Researcher: The target is a DUF3006 domain-containing protein from Paenibacillus, possibly a single domain of it: MRKGIIDRIEGEYAVIEFDGKTEDVLRSELPAEVKAGDTLVFGEGKVIIDTEATASRKEEIDSLMDELFEE

The starting design is an 84-residue minibinder: MSEEERRERLINIVKRLAELSRLRSPEFKEVVDRIVELRGLSLLKKAGMVLLEAAYEGSRKYEDFYIEMLKKVIEEYEEEKAAQ

In silico complex, binder last:
Amino acid sequence: MRKGIIDRIEGEYAVIEFDGKTEDVLRSELPAEVKAGDTLVFGEGKVIIDTEATASRKEEIDSLMDELFEE
Amino acid sequence: MSEEERRERLINIVKRLAELSRLRSPEFKEVVDRIVELRGLSLLKKAGMVLLEAAYEGSRKYEDFYIEMLKKVIEEYEEEKAAQ
């Protein structure tokens, strides 16, 4: 099992970071709805979006935003 | 909340947003360290806003742009201090 984070989408490829190193992966090999910032889990010939990890990261950033603008 | 408590909270926010941004070049780390060292409340807040954008972006594609934005925030702060 490998976890990766989509750094960006460039045409037919997604640039995905695994353990600090990037790899180019064809978009056709990924779920159609992927976007930058999504955490993906690769294993057993399948690729899925880790929605819990993706949401957790967004929630933390939202919380830090609230704290940043709090008086 | 005391000024020092606010400063410490802002420092923690800046550091965590830097981690969440996934930016990690030596130059980026040096710029963030410089901001924390300077500890100005206005500086920390403005840097936090830049790093918040970088964290939402979540991509290293624009790392140089964010580094330059942070350098400008530092420069503005230092100019304001020099004018006082």

How does it sit?

Modeller: All structures and outcomes here are computed predictions, not assay measurements. Binder helices 1 and 3 cover a hydrophobic helical surface formed by target Ile61, Leu64, Met65 and Leu68, with binder arginines pairing with nearby glutamates. The binder's loops reach the target's strands around Asp7 and Glu17. Each round alters the parent sequence, meaning the best design so far.

Researcher: Round 1 is L17A+G58A. Binder Leu17 rests against target Leu64, while loop residue Gly58 grazes target Ile6, Asp7 and Arg57. What happens?

Modeller: Predicted affinity rises, and this becomes the parent sequence. Ala17 only brushes target Leu64, Ala58 meets target Ala36, and binder Leu10 and Lys45 gain contact with target Glu71. Added loop packing may help, though neither substitution is tested alone.

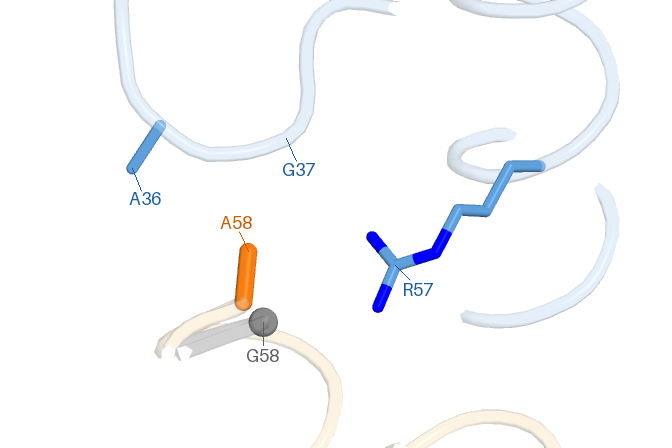
G58A near target Ala36, Gly37 and Arg57, with the old side chain gray, the new orange and target residues blue. In every panel, a dashed line is a polar contact in that particular model; some don't hold up in repeat predictions, and the text doesn't count them.

Researcher: Round 2 is A17L+R22D+Y56A. Ala17 brushes target Leu64, loop residue Arg22 forms salt bridges with target Asp7 and Glu17, and Tyr56 in helix 3 contacts target Ile61, Asp62 and Met65.

Modeller: This is a far poorer predicted binder, with no reliable placement. Aspartate probably repels the two target acids, while alanine gives up the tyrosine's packing and hydrogen bond.

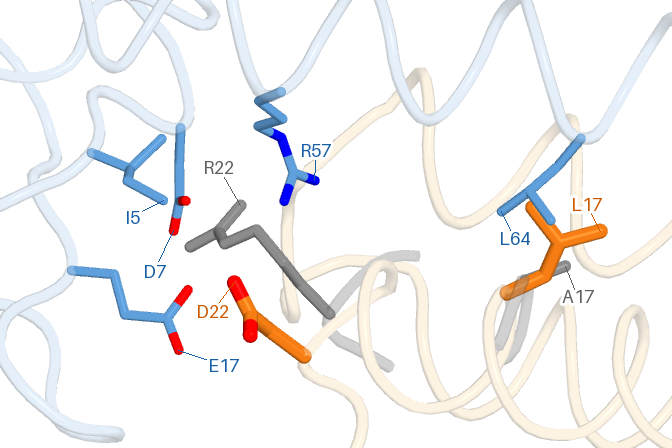
R22D and A17L with target Asp7, Glu17 and Leu64.

Researcher: Round 3 is R16K+R22F+E57L. Arg16 in helix 1 pairs with target Glu60, Arg22 with target Asp7 and Glu17, and binder Glu57 skims target Ala36.

Modeller: The modelled interaction gets weaker. Lys16 still touches target Leu64 and Phe22 lies against target Ile5 and Asp7, but both positions lose their salt bridges. Packing apparently cannot replace that charge pairing.

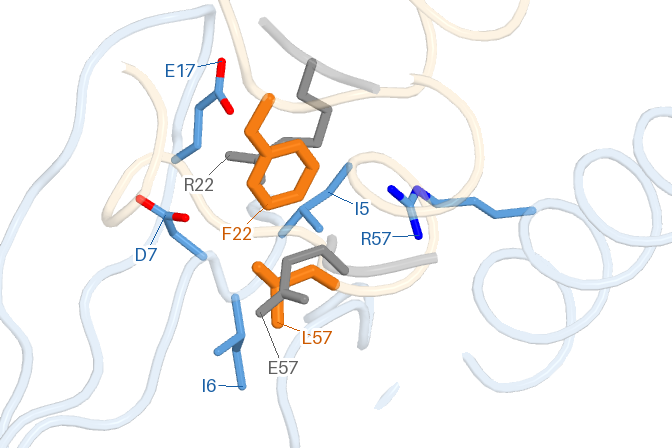
R22F and E57L with target Ile5, Asp7 and Glu17.

Researcher: Round 4 is L52I+A58N. Leu52 in helix 3 sits against target Leu64 and Met65, and Ala58 against target Ala36.

Modeller: The pair is predicted to be beneficial and is carried forward. Ile52 additionally reaches target Leu68, while Asn58 hydrogen-bonds to target Arg57 and the Ile6 backbone. The amide may tie the target's strand and helix to one binder loop, although the broader hydrophobic contact could matter too.

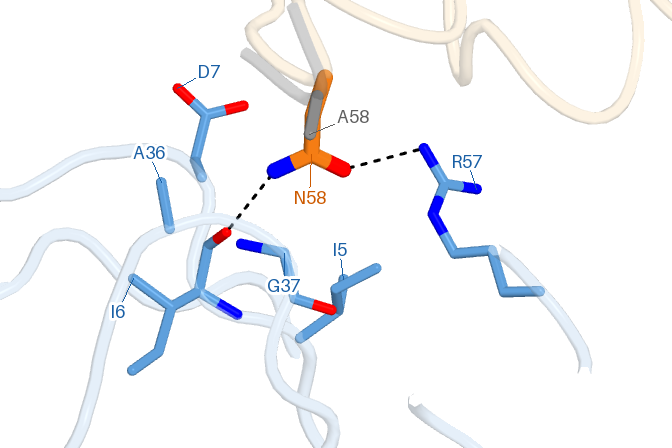
A58N with target Ile6, Ala36 and Arg57.

Researcher: Round 5 is R24K+I52G. Loop residue Arg24 pairs with target Glu17 and hydrogen-bonds to the target's Gly20 backbone. Ile52 covers target Leu64, Met65 and Leu68.

Modeller: Predicted affinity falls. Lys24 keeps the backbone bond but loses the salt bridge, and Gly52 hardly reaches the target. Glycine probably leaves a hydrophobic gap and may loosen helix 3.

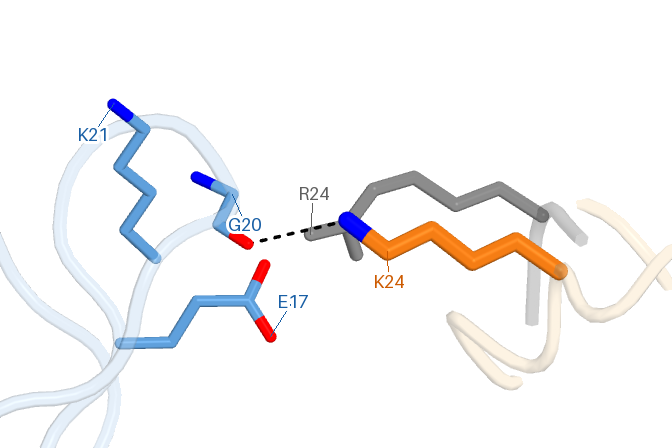
R24K with target Glu17, Gly20 and Lys21.

Researcher: Round 6 is A55I+K61W. Ala55 in helix 3 touches target Ile61, and its backbone bonds to target Arg57. Loop residue Lys61 lies along target Arg8 and pairs with target Glu10.

Modeller: The combination is predicted to be strongly deleterious, and no dependable pose emerges. Isoleucine may crowd a space suited to alanine, and tryptophan cannot form the salt bridge.

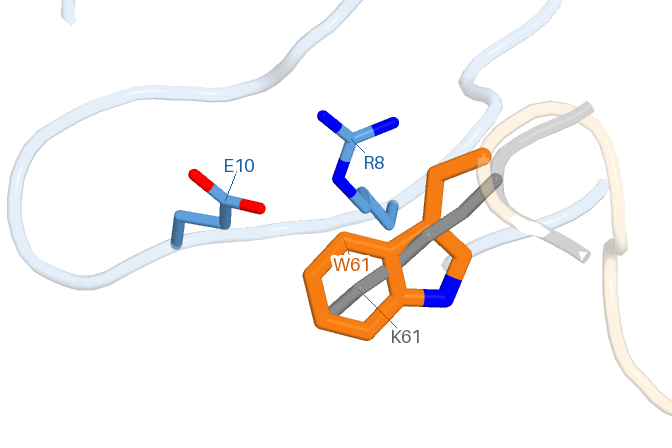
K61W with target Arg8 and Glu10.

Researcher: What about round 7, L20R+R24K+N58D? Leu20 in helix 1 contacts target Arg57, Glu60 and Ile61. Arg24 holds target Glu17 and Gly20, and Asn58 links target Ile6 and Arg57.

Modeller: Predicted affinity falls sharply, leaving the binder's position uncertain. Arg20 would plausibly put positive charge beside target Arg57, and aspartate lacks the amide's hydrogen-bond donor.

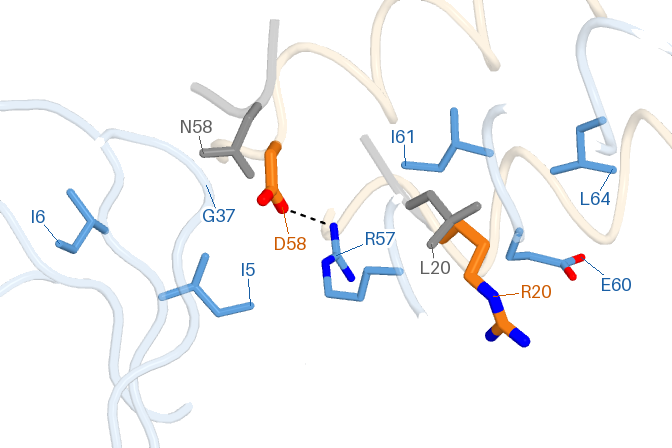
N58D and L20R with target Ile6, Arg57, Glu60 and Ile61.

Researcher: Round 8 is L10R+R16M+I52W. Leu10 in helix 1 touches target Glu71, Arg16 pairs with target Glu60, and Ile52 covers target Leu64, Met65 and Leu68.

Modeller: The modelled interaction gets much weaker, with no trustworthy arrangement to inspect. Tryptophan may be too large for this patch, and methionine cannot offset the target's negative charge.

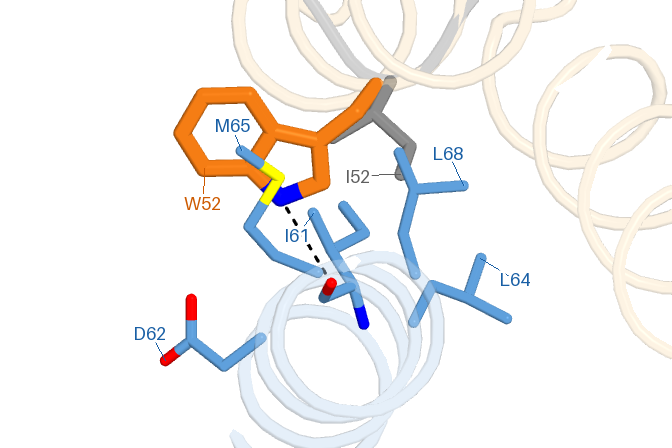
I52W with target Ile61, Leu64, Met65 and Leu68.

Researcher: Round 9 is R24K+I52L. Arg24 engages target Glu17 and Gly20, and Ile52 the same three hydrophobic target residues.

Modeller: This is a poorer predicted binder. Lys24 keeps the salt bridge but loses target Gly20, and Leu52 misses target Leu68. Arginine's broad guanidinium group seems able to serve two partners where lysine serves one.

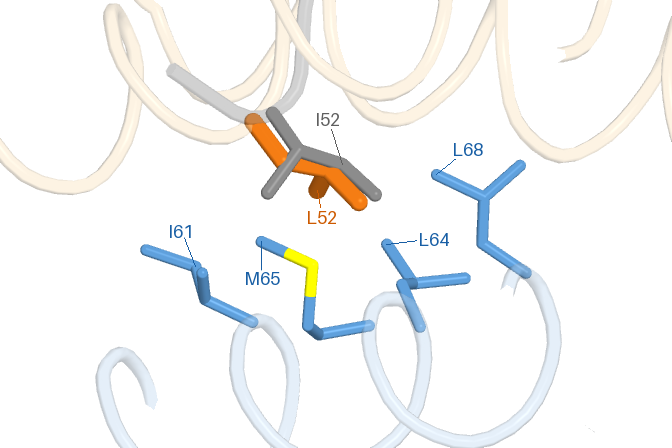
I52L with target Leu64, Met65 and Leu68.

Researcher: Round 10 is M1N+R16N. The binder's N-terminal Met1 grazes target Glu71, while Arg16 contacts target Glu60 and Leu64.

Modeller: Together they are predicted to be deleterious. Asn1 has no persistent contact, and Asn16 retains only target Leu64. Losing the salt bridge to target Glu60 is a likely cost, though contacts with target Glu71 also thin out.

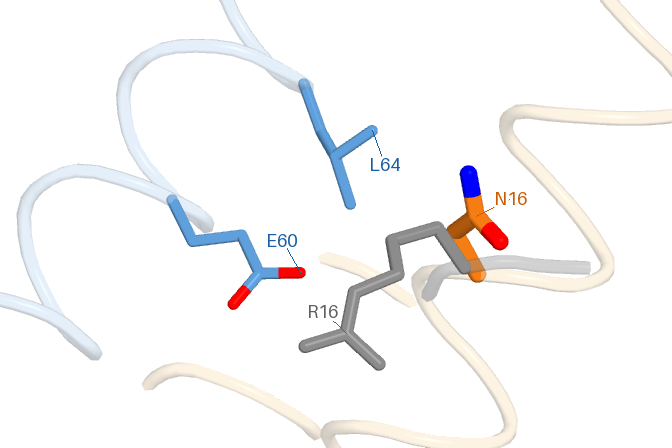
R16N with target Glu60 and Leu64.

Researcher: Round 11 is R6E+L20I+R22Y. Arg6 in helix 1 pairs with target Glu71, Leu20 rests on target Glu60 and Ile61, and Arg22 bridges target Asp7 and Glu17.

Modeller: Predicted affinity drops steeply, and the binder cannot be placed with confidence. Removing two arginines and adding an acid probably spoils the match to this negative surface.

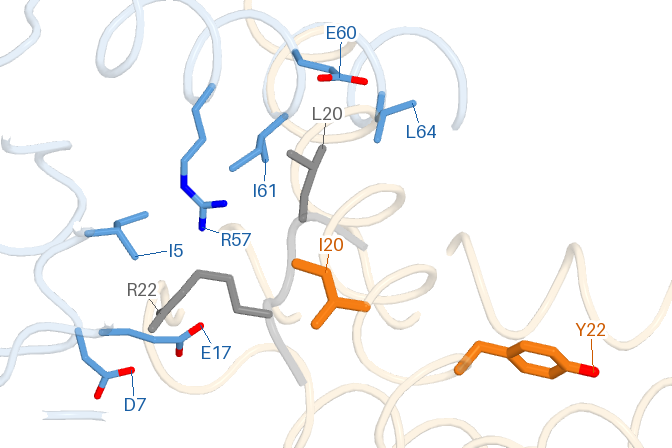
R22Y and L20I, overlaid on the parent sequence's pose, with target Asp7, Glu17, Glu60 and Ile61.

Researcher: Round 12 is M49I+I52L, both in helix 3. Met49 touches target Met65 and Leu68, and Ile52 touches those plus target Leu64.

Modeller: The modelled interaction weakens. Ile49 shifts to target Leu68 and Phe69, Leu52 loses target Leu68, and binder Arg6 and Arg9 lose their salt bridges to target Glu71. Altered packing may reposition the end of the target helix.

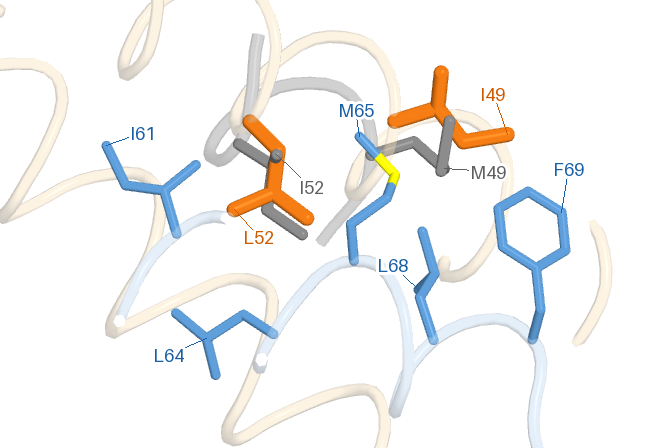
I52L and M49I with target Leu64, Met65, Leu68 and Phe69.

Researcher: Round 13 is N58Y+S59K. Asn58 hydrogen-bonds to target Ile6 and Arg57, and its loop neighbour Ser59 to target Asp7.

Modeller: That gives a much poorer predicted binder. Tyr58 packs widely but makes neither hydrogen bond, Lys59 only skims target Asp7, and binder Arg22 loses its salt bridge there. The extra bulk seems to disrupt a closely fitted polar network.

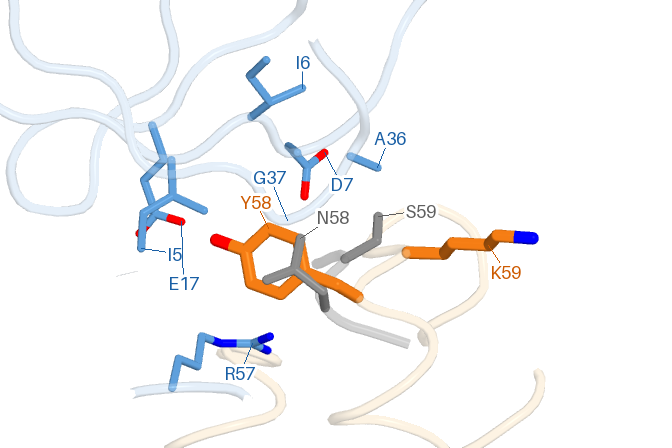
N58Y and S59K with target Ile6, Asp7, Gly37 and Arg57.

Researcher: Round 14 is R24H+Y56F+N58L. Arg24 holds target Glu17 and Gly20, Tyr56 hydrogen-bonds to target Asp62, and Asn58 to target Ile6 and Arg57.

Modeller: These are predicted to be highly deleterious. His24 just grazes target Gly20, Phe56 lies on target Ile61 and Met65, and Leu58 on target Gly37. All three lose their polar bonds, which likely outweighs the new packing.

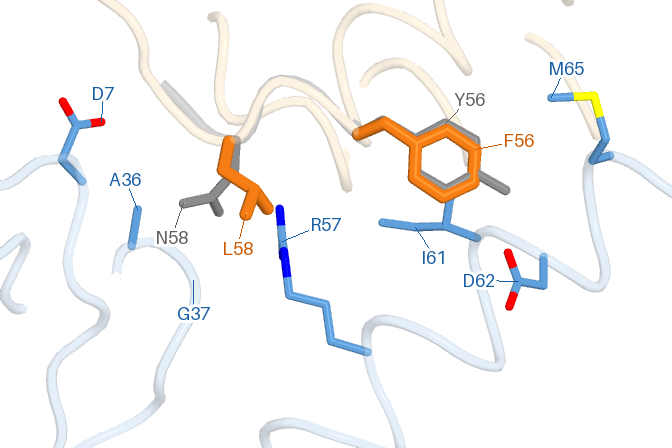
N58L and Y56F with target Gly37, Arg57, Ile61 and Asp62.

Researcher: Round 15 is A17L+R24K+I52L. Ala17 brushes target Leu64, Arg24 engages target Glu17 and Gly20, and Ile52 spans target Leu64, Met65 and Leu68.

Modeller: Predicted affinity declines. Leu17 regains packing against target Leu64, but Leu52 keeps only target Met65 and Lys24 only target Glu17. The larger residue at 17 apparently cannot rescue the substitutions from round 9.

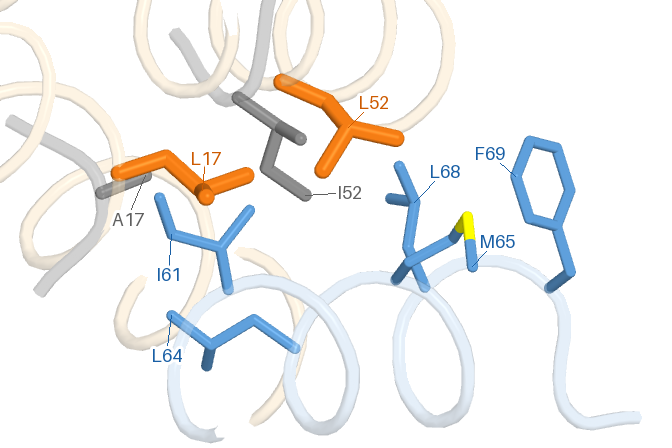
I52L and A17L with target Leu64, Met65 and Leu68.

Researcher: Round 16 is I52V+E57T+R60H. Ile52 spans that same patch, Glu57 in helix 3 has no stable partner, and loop residue Arg60 bonds through its backbone to target Asp7.

Modeller: The modelled interaction gets stronger, making this the parent sequence. Val52 retains all three hydrophobic contacts, Thr57 remains unengaged, and His60 keeps the backbone bond while adding a hydrogen bond to target Glu17. That bond is a plausible contributor, though the substitutions are not separated.

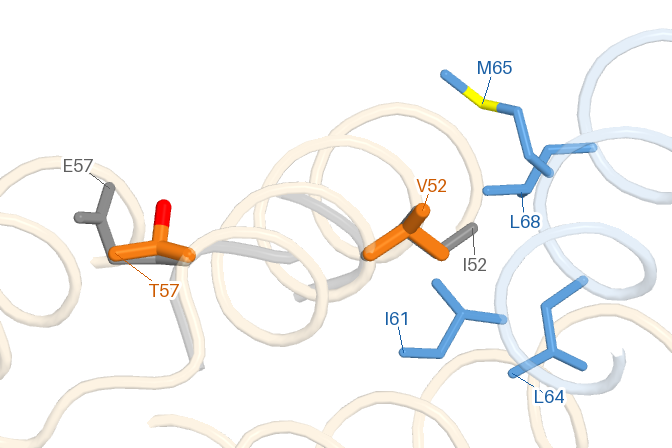
I52V and E57T with target Leu64, Met65 and Leu68.

Researcher: Round 17 is A17V+N58P. Ala17 lightly touches target Leu64, and Asn58 links target Ile6 and Arg57.

Modeller: Predicted affinity falls a long way. Val17 meets target Leu64, but binder Val52 loses it. Pro58 rests against target Gly37 and Arg57 without either hydrogen bond, and its rigid ring may also distort the loop.

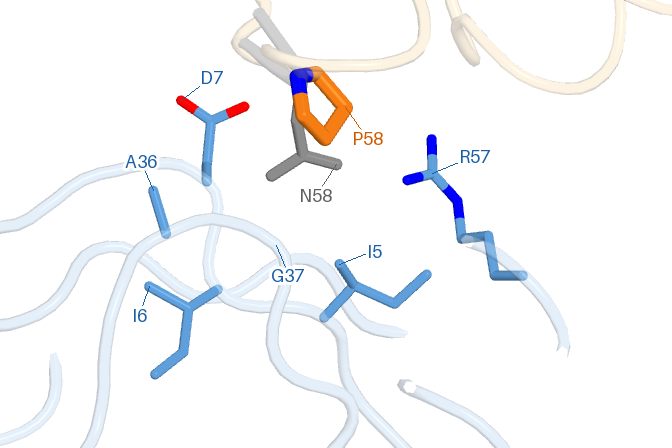
N58P with target Ile6, Gly37 and Arg57.

Researcher: Round 18 is R16L+K61H. Arg16 contacts target Glu60 and Leu64, and Lys61 lies along target Arg8.

Modeller: The result is a poorer predicted binder. His61 preserves the contact with target Arg8, whereas Leu16 keeps only target Leu64. As in rounds 3 and 10, the missing salt bridge to target Glu60 is a likely cause.

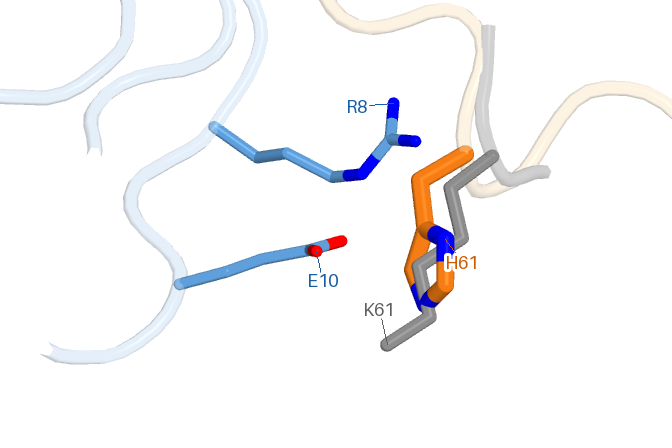
K61H with target Arg8 and Glu10.

Researcher: Which design is best overall?

Modeller: The one from round 16, a far better predicted binder than the start, with a confidently modelled interface. It carries L17A+L52V+E57T+G58N+R60H: MSEEERRERLINIVKRAAELSRLRSPEFKEVVDRIVELRGLSLLKKAGMVLVEAAYTNSHKYEDFYIEMLKKVIEEYEEEKAAQ

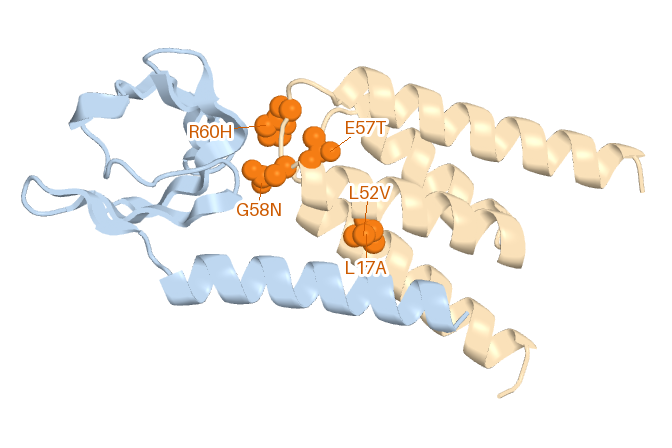
The final complex, with the target pale blue, the binder pale orange and side chains that differ from the start as orange spheres.

Researcher: What does this target want from a binder?

Modeller: Substitutions always come in groups here, so individual preferences are inferred. On the target helix, the predictions favor moderate-sized hydrophobic side chains: binder Ile13, Leu20 and a beta-branched valine or isoleucine at 52, with small alanines at 17 and 55. Binder Tyr56 adds both packing and a hydrogen bond to target Asp62.

Around that core, they favor arginines facing acids: binder 6 and 9 toward target Glu71, 16 toward target Glu60, 22 toward target Asp7 and Glu17, and 24 toward target Glu17 and the Gly20 backbone. At the target's strands, they favor compact hydrogen-bonding residues, namely binder Asn58, Ser59 and His60.

They disfavor replacing those arginines, even with lysine, putting glycine or tryptophan at 52, adding bulk at 55 or 59, and trading the hydrogen bonds of binder Asn58 for packing alone.